Scientist: The target is a fibronectin type-III domain-containing protein from Cystobacterineae, and the binder is an 87-residue minibinder.

Target sequence: MVDLAEGAHTWRVTACDASAQCTSSVWASFSVDLQAPTAPFLLAPSLEEVVWENPLYIFEWVPAYDAQHYVQYTVVIDDQEYAVSNSDSVLYLEEFLDYVEHTWFVRACDLAGNCTDSPSQVFTIQPYIK

Starting binder, the first parent sequence: PEKIITITAPDGVELEVRVRVVPFPGYPYAQVRASLYRNGQVTGRRSVYIEIDEEDANSTDDIDPSDVDVTVRIIDQDGDVYDVDIN

A model of the two together, with the target as the first chain:
């Protein structure tokens, strides 16, 4: 495996016969972009927000930017990972969450596998018992 | 109904805070959701919860934000803090 530096690169194919006579293709070029996406900004739940219990929780963030324009998100809540379809910037969660403080962040990855995590952010689920 | 509150950023740019009050059918409370927009793009959000009366709790319609009196603190993606009075 070869790790390529960022920037433009070239390659070609050389074919040789049994007499060591070789012919090379024209050069082809391609570019490598090693830059990870920007960190997503977490919108909701906001930092230290108290969320009242709900059958449906919604996690939203401002999308990351990537030079290659495609970003795949994974939402991590208390070490549980949730894949997000179609580069959406929202996760709808129909799961029970305990009435405690939770931590979440969003991982943004580009097609090249470069990833950036948002800072972790806490929120609390409050039961309504009164 | 959506209420729009105009505020001014430290750099002088006019921002919009768009406020909805969304009930949860079957629950005696609603979410006051305030979203901060800069140049048409959401840059921050804060939600708080309020108790609501039985008539509103039995409705699926958003509650008129003019009927609530809360202050929310929104921190935007630049780290700027806005204390916004809904009424």
């Amino acid at each position: 495996m070869v790790d390529l530096a960022e920037g433009a690169h070239t390659w070609r194919v050389t074919a040789c016969d049994a007499s060591a006579q070789c012919t090379s293709s024209v050069w082809a070029s391609f570019s490598v972009d090693l830059q990870a996406p920007t960190a997503p900004f977490l919108l909701a739940p906001s930092l230290e927000e108290v969320v009242w219990e709900n059958p449906l929780y919604i996690f939203e963030w401002v999308p990351a930017y990537d030079a290659q324009h495609y970003v795949q998100y994974t939402v991590v809540i208390d070490d549980q990972e949730y894949a997000v379809s179609n580069s959406d910037s929202v996760l709808y969660l129909e799961e029970f969450l305990d009435y405690v403080e939770h931590t979440w962040f969003v991982r943004a990855c580009d097609l090249a596998g470069n990833c950036t995590d948002s800072p972790s952010q806490v929120f609390t689920i409050q039961p309504y018992i009164k | 109904p959506e209420k729009i509150i105009t505020i001014t950023a430290p750099d002088g740019v006019e921002l919009e805070v768009r406020v909805r009050v969304v009930p949860f059918p079957g629950y005696p409370y609603a979410q006051v959701r305030a979203s901060l927009y800069r140049n048409g793009q959401v840059t921050g959000r804060r939600s708080v919860y309020i108790e609501i009366d039985e008539e509103d709790a039995n409705s699926t319609d958003d509650i008129d934000p003019s009927d609530v009196d809360v202050t929310v603190r929104i921190i935007d993606q630049d780290g700027d803090v806005y204390d916004v009075d809904i009424n």

Structures and binding outcomes here all come from computation; nothing has been measured at the bench.

Take the variant with three mutations: Y to R at position 27, in a loop, and R to L at position 45 and R to Q at position 46, both on strand 4. Which way does binding go?

Colleague: No clear direction: predicted binding is about the same, so the parent sequence stays as it is. In the parent, Y27 packs on the target's P55, R45 packs on L43 and forms a salt bridge with E60, and R46 hydrogen-bonds to S46 and the backbone of L47 while packing on E49. In the variant, R27 forms a salt bridge with E53, L45 keeps only L43, and Q46 keeps only the S46 hydrogen bond. The binder's S47 also picks up a hydrogen bond to E49. My inference is that the polar gains roughly offset the losses.

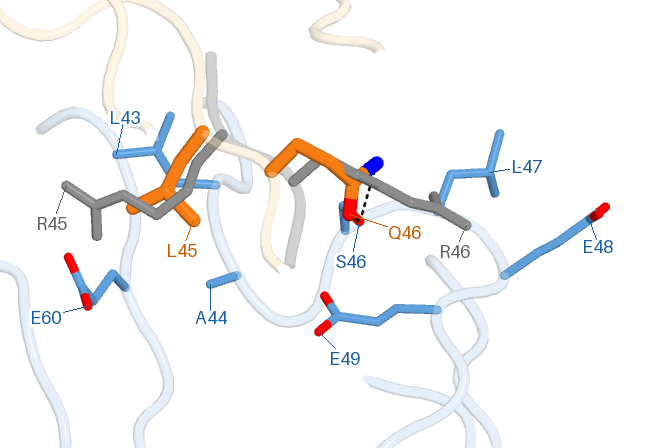
R45L and R46Q, with the old side chains in gray, the new ones in orange and the target's L43, A44, S46, L47, E48, E49 and E60 in blue. The close-ups each come from a single predicted structure, whose polar contacts are dashed; a bond that most other predictions lack is treated as absent in the text.

Scientist: Next, a single mutation in the loop after strand 4: E to D at position 51. Does the binder attach better than before?

Colleague: Yes, it is predicted to attach better, and D51 joins the parent sequence. E51 packs on the target's W52 and Y128 and hydrogen-bonds to Y128. D51 gives up W52 but keeps both contacts with Y128. The acid is the same, only one carbon shorter, so perhaps the shorter side chain suits this spot better. The contact list alone, which gets shorter, doesn't explain the gain.

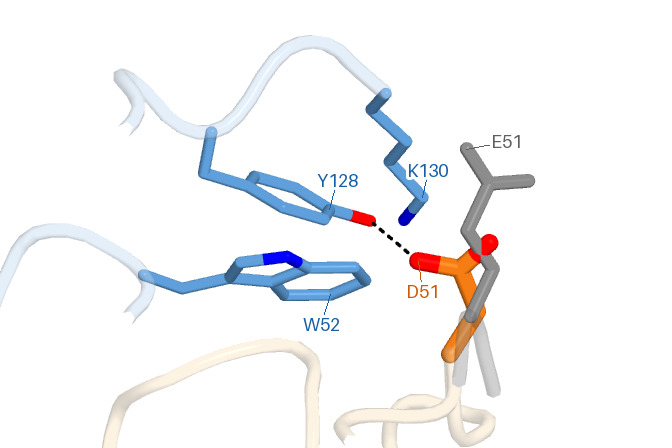
E51D, shown with the target's W52, Y128 and K130.

Scientist: Then R to Y at position 45, I to M at position 50 and D to L at position 76. Would I regret ordering that one, binding-wise?

Colleague: Probably; predicted binding gets far worse, and the parent sequence is kept. R45 has its packing on the target's L43 and its salt bridge with E60, while I50 and D76 only graze W52 and F41. For the variant, the model settles on no reliable placement, so there are no new contacts to read. Tyrosine can't replace the positive charge facing E60, which may contribute, but the three mutations can't be separated.

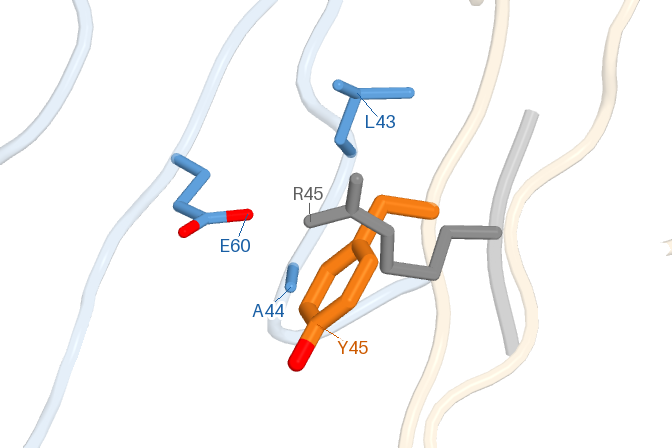
R45Y, with the variant laid onto the earlier design's pose, beside the target's L43, A44 and E60.

Scientist: What about two aromatic positions together, Y to W at position 29 in a loop and Y to N at position 49 on strand 4? Up or down?

Colleague: Down: binding is predicted to deteriorate, so neither mutation is kept. Y29 packs on the target's W52 and Y128 and hydrogen-bonds to N54 and the backbone of E53. W29 still packs on W52 and Y128, and on E53, but has no hydrogen bonds. Y49 packs on V51 and W52; N49 keeps W52, loses V51 and gains a hydrogen bond to the backbone of V50. The lost hydrogen bonds at 29 and the lost packing at 49 could both matter, and this pair can't say which does.

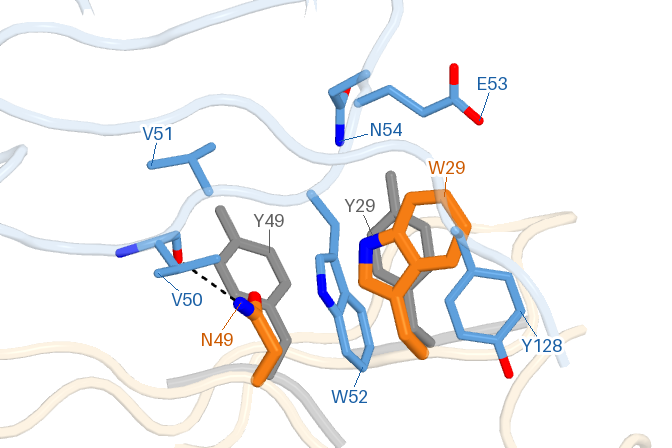
Y29W and Y49N, shown with the target's V50, V51, W52, E53, N54 and Y128.

Scientist: Now R to M at position 46, Y to R at position 49 and I to L at position 50. Does it attach better or less well?

Colleague: Far less well, by prediction, and the parent sequence stands. R46 brings hydrogen bonds to the target's S46 and the backbone of L47, plus packing on E49; Y49 packs on V51 and W52; I50 hardly reaches W52. The variant gives no dependable pose to compare. Methionine has no group to hydrogen-bond as arginine does, which may be part of the trouble, though the blame can't be assigned among the three.

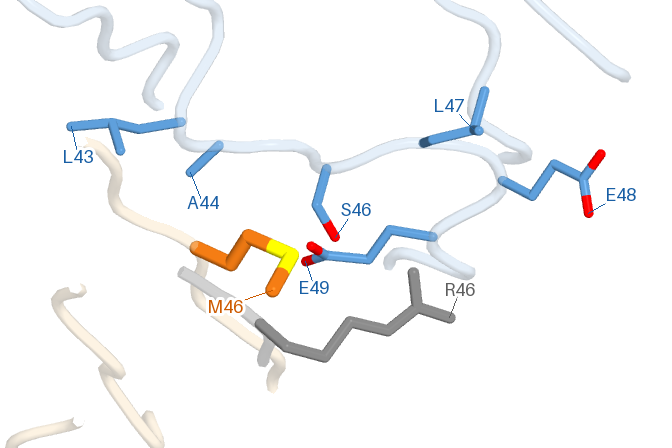
R46M, with the variant laid onto the earlier design's pose, beside the target's L43, A44, S46, L47, E48 and E49.

Scientist: F to H at position 24, in a loop, with V to S at position 42 on strand 4. Is that one to regret?

Colleague: Probably, since predicted binding gets worse; both mutations are dropped. F24 packs on the target's N54, and H24 replaces that with a hydrogen bond to the same residue. V42 packs on L43, while S42 makes only slight contact with L43 and V62. Serine is smaller and more polar than valine, a poor match for greasy L43, so that loss is a plausible reason. The histidine's share remains unknown.

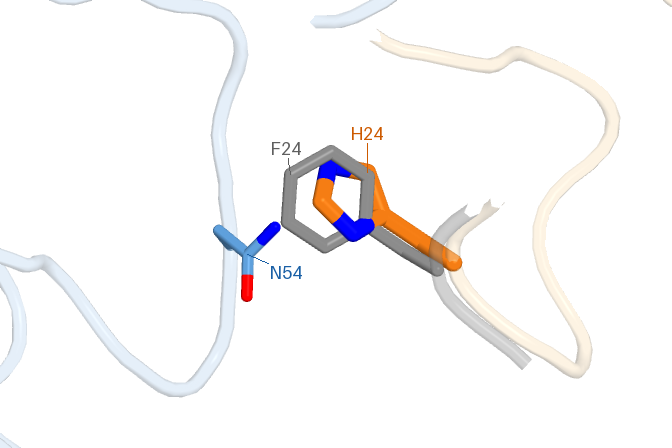
F24H, shown with the target's N54.

Scientist: Take position 46 by itself, then: R to K. Which direction?

Colleague: Predicted binding deteriorates, and R46 stays. The arginine's hydrogen bonds to the target's S46 and the backbone of L47 both disappear, and K46 only brushes S46, L47 and E49. Lysine keeps the positive charge, so charge alone seems not to be enough here; arginine has more groups to hydrogen-bond with. As a lone mutation, this one carries the whole effect.

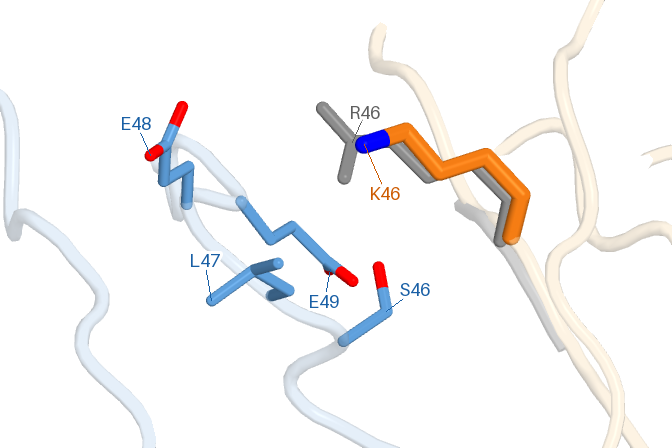
R46K, shown with the target's S46, L47, E48 and E49.

Scientist: Y to W at position 29 again, this time with R to E at position 33 on strand 3. Better attached than before?

Colleague: Yes, predicted to be better, and both W29 and E33 enter the parent sequence. Y29's hydrogen bonds to the target's N54 and the backbone of E53 are gone, but W29 packs on W52, N54 and Y128. Position 33 has no steady contact with the target before or after. Tryptophan's larger aromatic surface may repay the lost hydrogen bonds, but the charge reversal at 33 could also contribute. This also means W29 needn't be what hurt the earlier pair with N49.

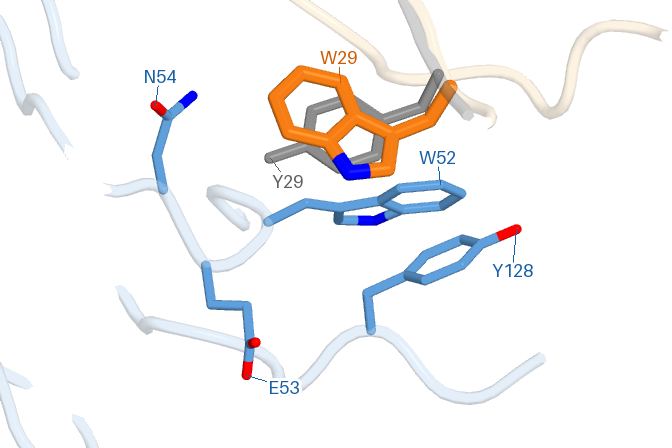
Y29W, shown with the target's W52, E53, N54 and Y128.

Scientist: On that new parent: Y to N at position 27, D to E at position 76 and Q to R at position 77, the last two near the binder's C-terminal end. Would I regret it?

Colleague: Most likely; binding is predicted to be far worse, and the parent sequence is unchanged. Y27 packs on the target's P55 and Q77 on F41, with D76 just at the edge of F41. The variant has no pose worth trusting. Asparagine lacks the ring that tyrosine lays against P55, which may cost something, but nothing here isolates it from the other two.

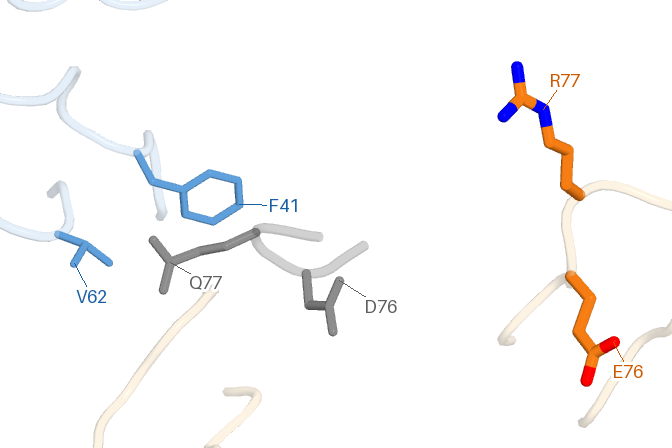
D76E and Q77R, with the variant laid onto the earlier design's pose, beside the target's F41 and V62.

Scientist: The same edge, differently: I to Y at position 50, I to K at position 75 and Q to F at position 77. Up or down?

Colleague: Sharply down, as predicted, so none of it is carried forward. Q77 packs on the target's F41, I75 lies at the margin of F41, and I50 at the margin of W52. Again no placement is reliable. Phenylalanine against F41 sounds attractive, yet it doesn't rescue this trio. The contacts don't tell us which mutation does the damage.

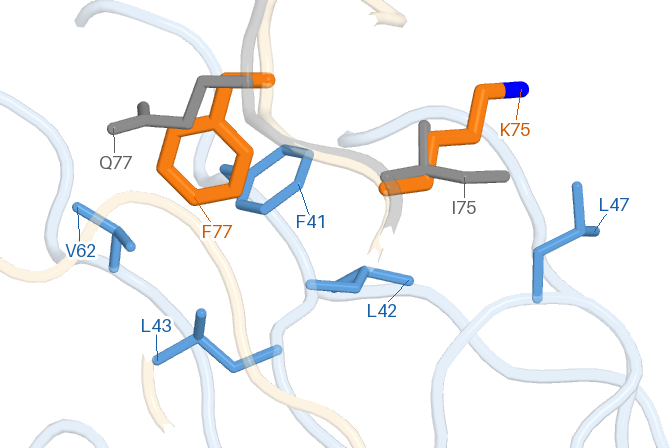
Q77F and I75K, with the variant laid onto the earlier design's pose, beside the target's F41, L42, L43, L47 and V62.

Scientist: F to M at position 24, alone. Does the binder attach better for it?

Colleague: No, about as before by prediction, and F24 is retained. In this parent, F24 packs on the target's P55, and M24 does the same. Both side chains are large and nonpolar, which probably explains why the swap is neutral.

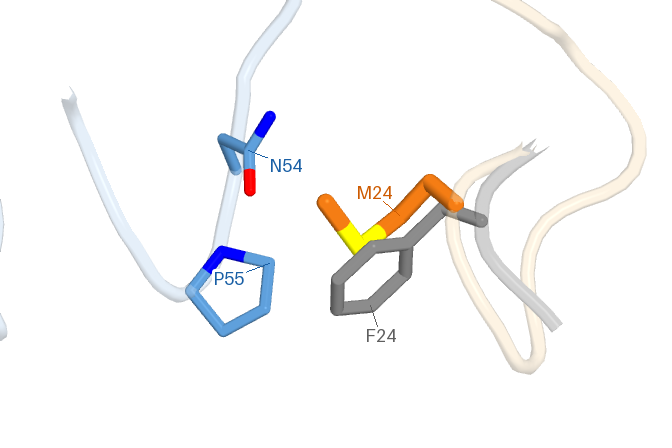
F24M, shown with the target's N54 and P55.

Scientist: Both strand 4 arginines at once: R to Y at position 45 and R to E at position 46. Regret?

Colleague: Probably; predicted binding falls a long way, and both arginines stay. R45 loses its charge, and with it the means to pair with the target's E60. R46, which hydrogen-bonds to S46 and the backbone of L47 and packs on E49, becomes an acid. Putting a negative charge near E49 likely causes repulsion. The model offers no firm pose, so that remains an inference about the pair.

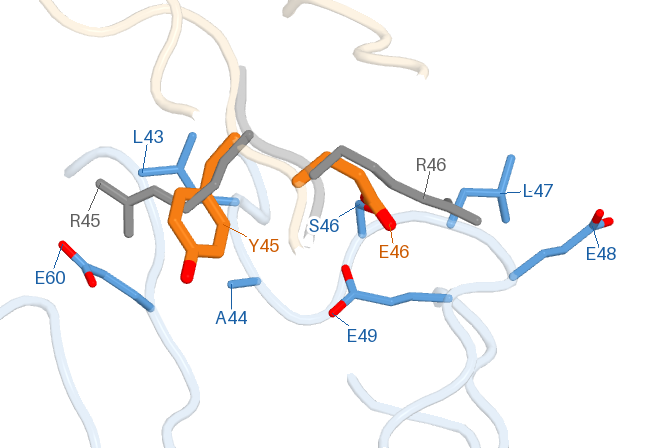
R45Y and R46E, with the variant laid onto the earlier design's pose, beside the target's L43, A44, S46, L47, E48, E49 and E60.

Scientist: And R to L at position 46 alone? Which way does that go?

Colleague: Binding is predicted to deteriorate badly, so R46 is kept. The binder moves to a different place on the target, where L46 packs on W11, R12, S25 and A28 instead of meeting S46, L47 and E49. Leucine can't form the arginine's side-chain hydrogen bonds, which may be why the original site no longer holds. With only one mutation, the effect belongs to position 46.

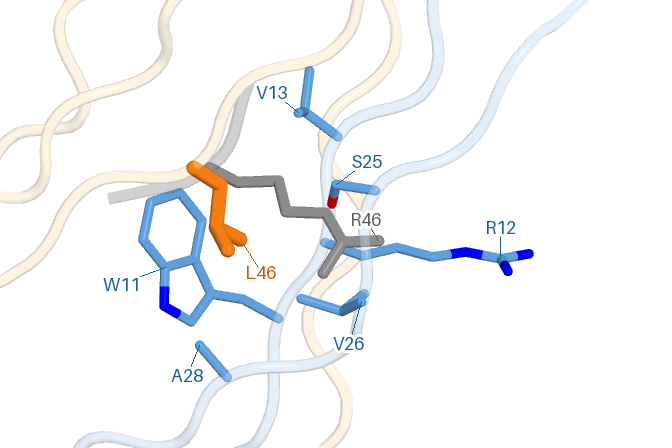
R46L, with the old binder laid onto the new pose, beside the target's W11, R12, V13, S25, V26 and A28.

Scientist: R to D at position 45, S to R at position 47 and D to Q at position 76. Does it attach better or less well?

Colleague: Much less well, by prediction; the parent sequence holds. The modelled binder again sits elsewhere: D45 just touches the target's W11, R47 grazes V13 and S25, and Q76 packs on H9. R45's packing on L43 and salt bridge with E60 are gone. An acid at 45 would face E60 with like charge, a plausible reason to leave the site, though the other two mutations may share in it.

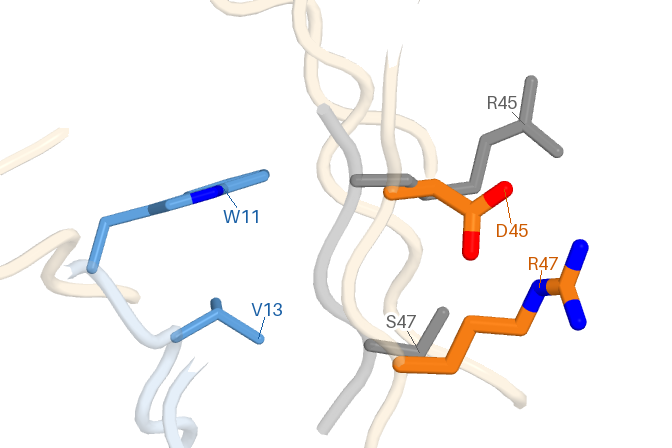
R45D and S47R, with the old binder laid onto the new pose, beside the target's W11 and V13.

Scientist: F to Y at position 24, R to L at position 45 and D to Y at position 51. Something I'd regret?

Colleague: Probably, with binding predicted to be far worse; all three are left out. F24 packs on the target's P55, R45 holds L43 and E60, and D51 hydrogen-bonds to Y128. No trustworthy pose shows what replaces them. L45 appeared earlier in a variant that came out level, so it may not be the main fault. Swapping the small acid at 51 for a bulky ring is another candidate, but it's untested alone.

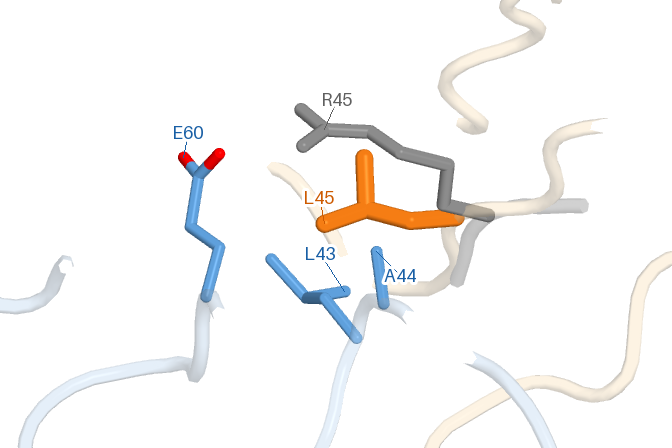
R45L, with the variant laid onto the earlier design's pose, beside the target's L43, A44 and E60.

Scientist: A to G at position 30 in a loop, Y to N at position 49 on strand 4, and T to S at position 71 on strand 5. Which direction?

Colleague: Up: predicted binding improves, and G30, N49 and S71 all join the parent sequence. Y49 packs on the target's V51 and W52. N49 keeps both and adds hydrogen bonds to the backbone of V50 and W52. Positions 30 and 71 have no steady contact either way. Elsewhere, F24 now packs on V51 and W52 and P25 on P55, while P28 loses Y128. Asparagine's polar group can satisfy exposed backbone, which may help, but the three mutations arrive together. N49 was also in the earlier pair that did worse, so its value may depend on its surroundings.

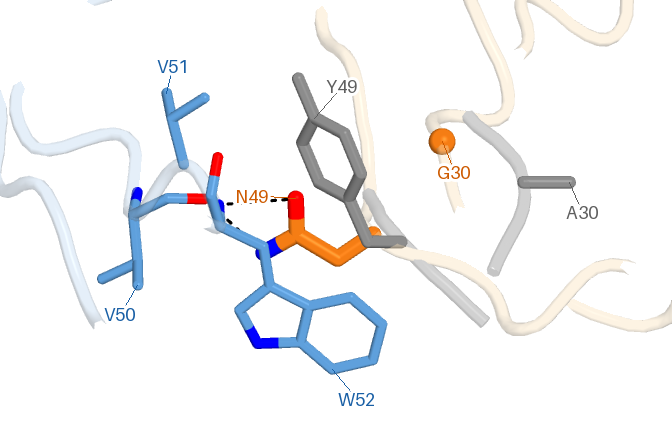
Y49N and A30G, shown with the target's V50, V51 and W52.

Scientist: So which sequence is the overall best?

Colleague: This one, carrying W29, G30, E33, N49, D51 and S71. It is predicted to bind far better than the starting binder, with a confident modelled interface.

Final sequence: PEKIITITAPDGVELEVRVRVVPFPGYPWGQVEASLYRNGQVTGRRSVNIDIDEEDANSTDDIDPSDVDVSVRIIDQDGDVYDVDIN

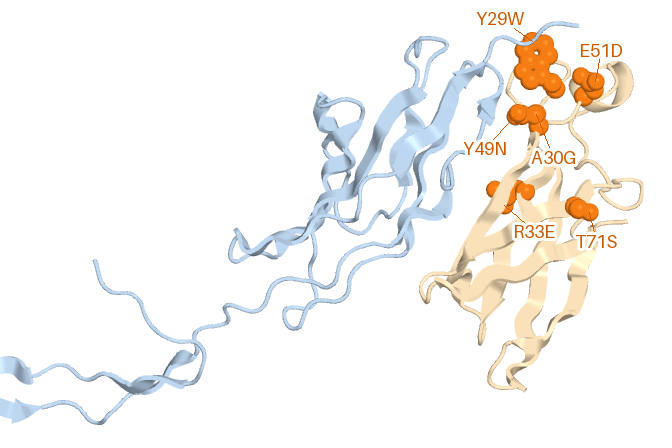
The whole final complex, with the target in pale blue, the binder in pale orange and the side chains that differ from the start as orange spheres.

Scientist: What does this target want from a binder, then?

Colleague: Above all, the predictions favor arginine at 46, hydrogen-bonding to the target's S46 and the backbone of L47 and packing on E49. Lysine and leucine each do worse there alone, and variants containing methionine or glutamate fail too. Glutamine is tolerated once, in company. At 45, arginine suits L43 and E60; tyrosine and aspartate appear only in failures, while leucine gives mixed results, always alongside other mutations.

Around W52, N54, P55 and Y128, the predictions favor a broad nonpolar or aromatic surface: phenylalanine or methionine at 24, tyrosine at 27, tryptophan at 29. The case for tryptophan is less certain, because it never appears alone. At 51, a short acid reaching Y128 is the clearest small gain. At 49, asparagine works in the final setting, but not in every one.

At the L43 and F41 edge, valine at 42 and glutamine at 77 are the safer choices, though their replacements were only tried in groups. What to avoid is clearest on strand 4: don't give up R46's hydrogen bonds, and don't put acids opposite E49 or E60. Whether any of these sequences really binds is still unknown.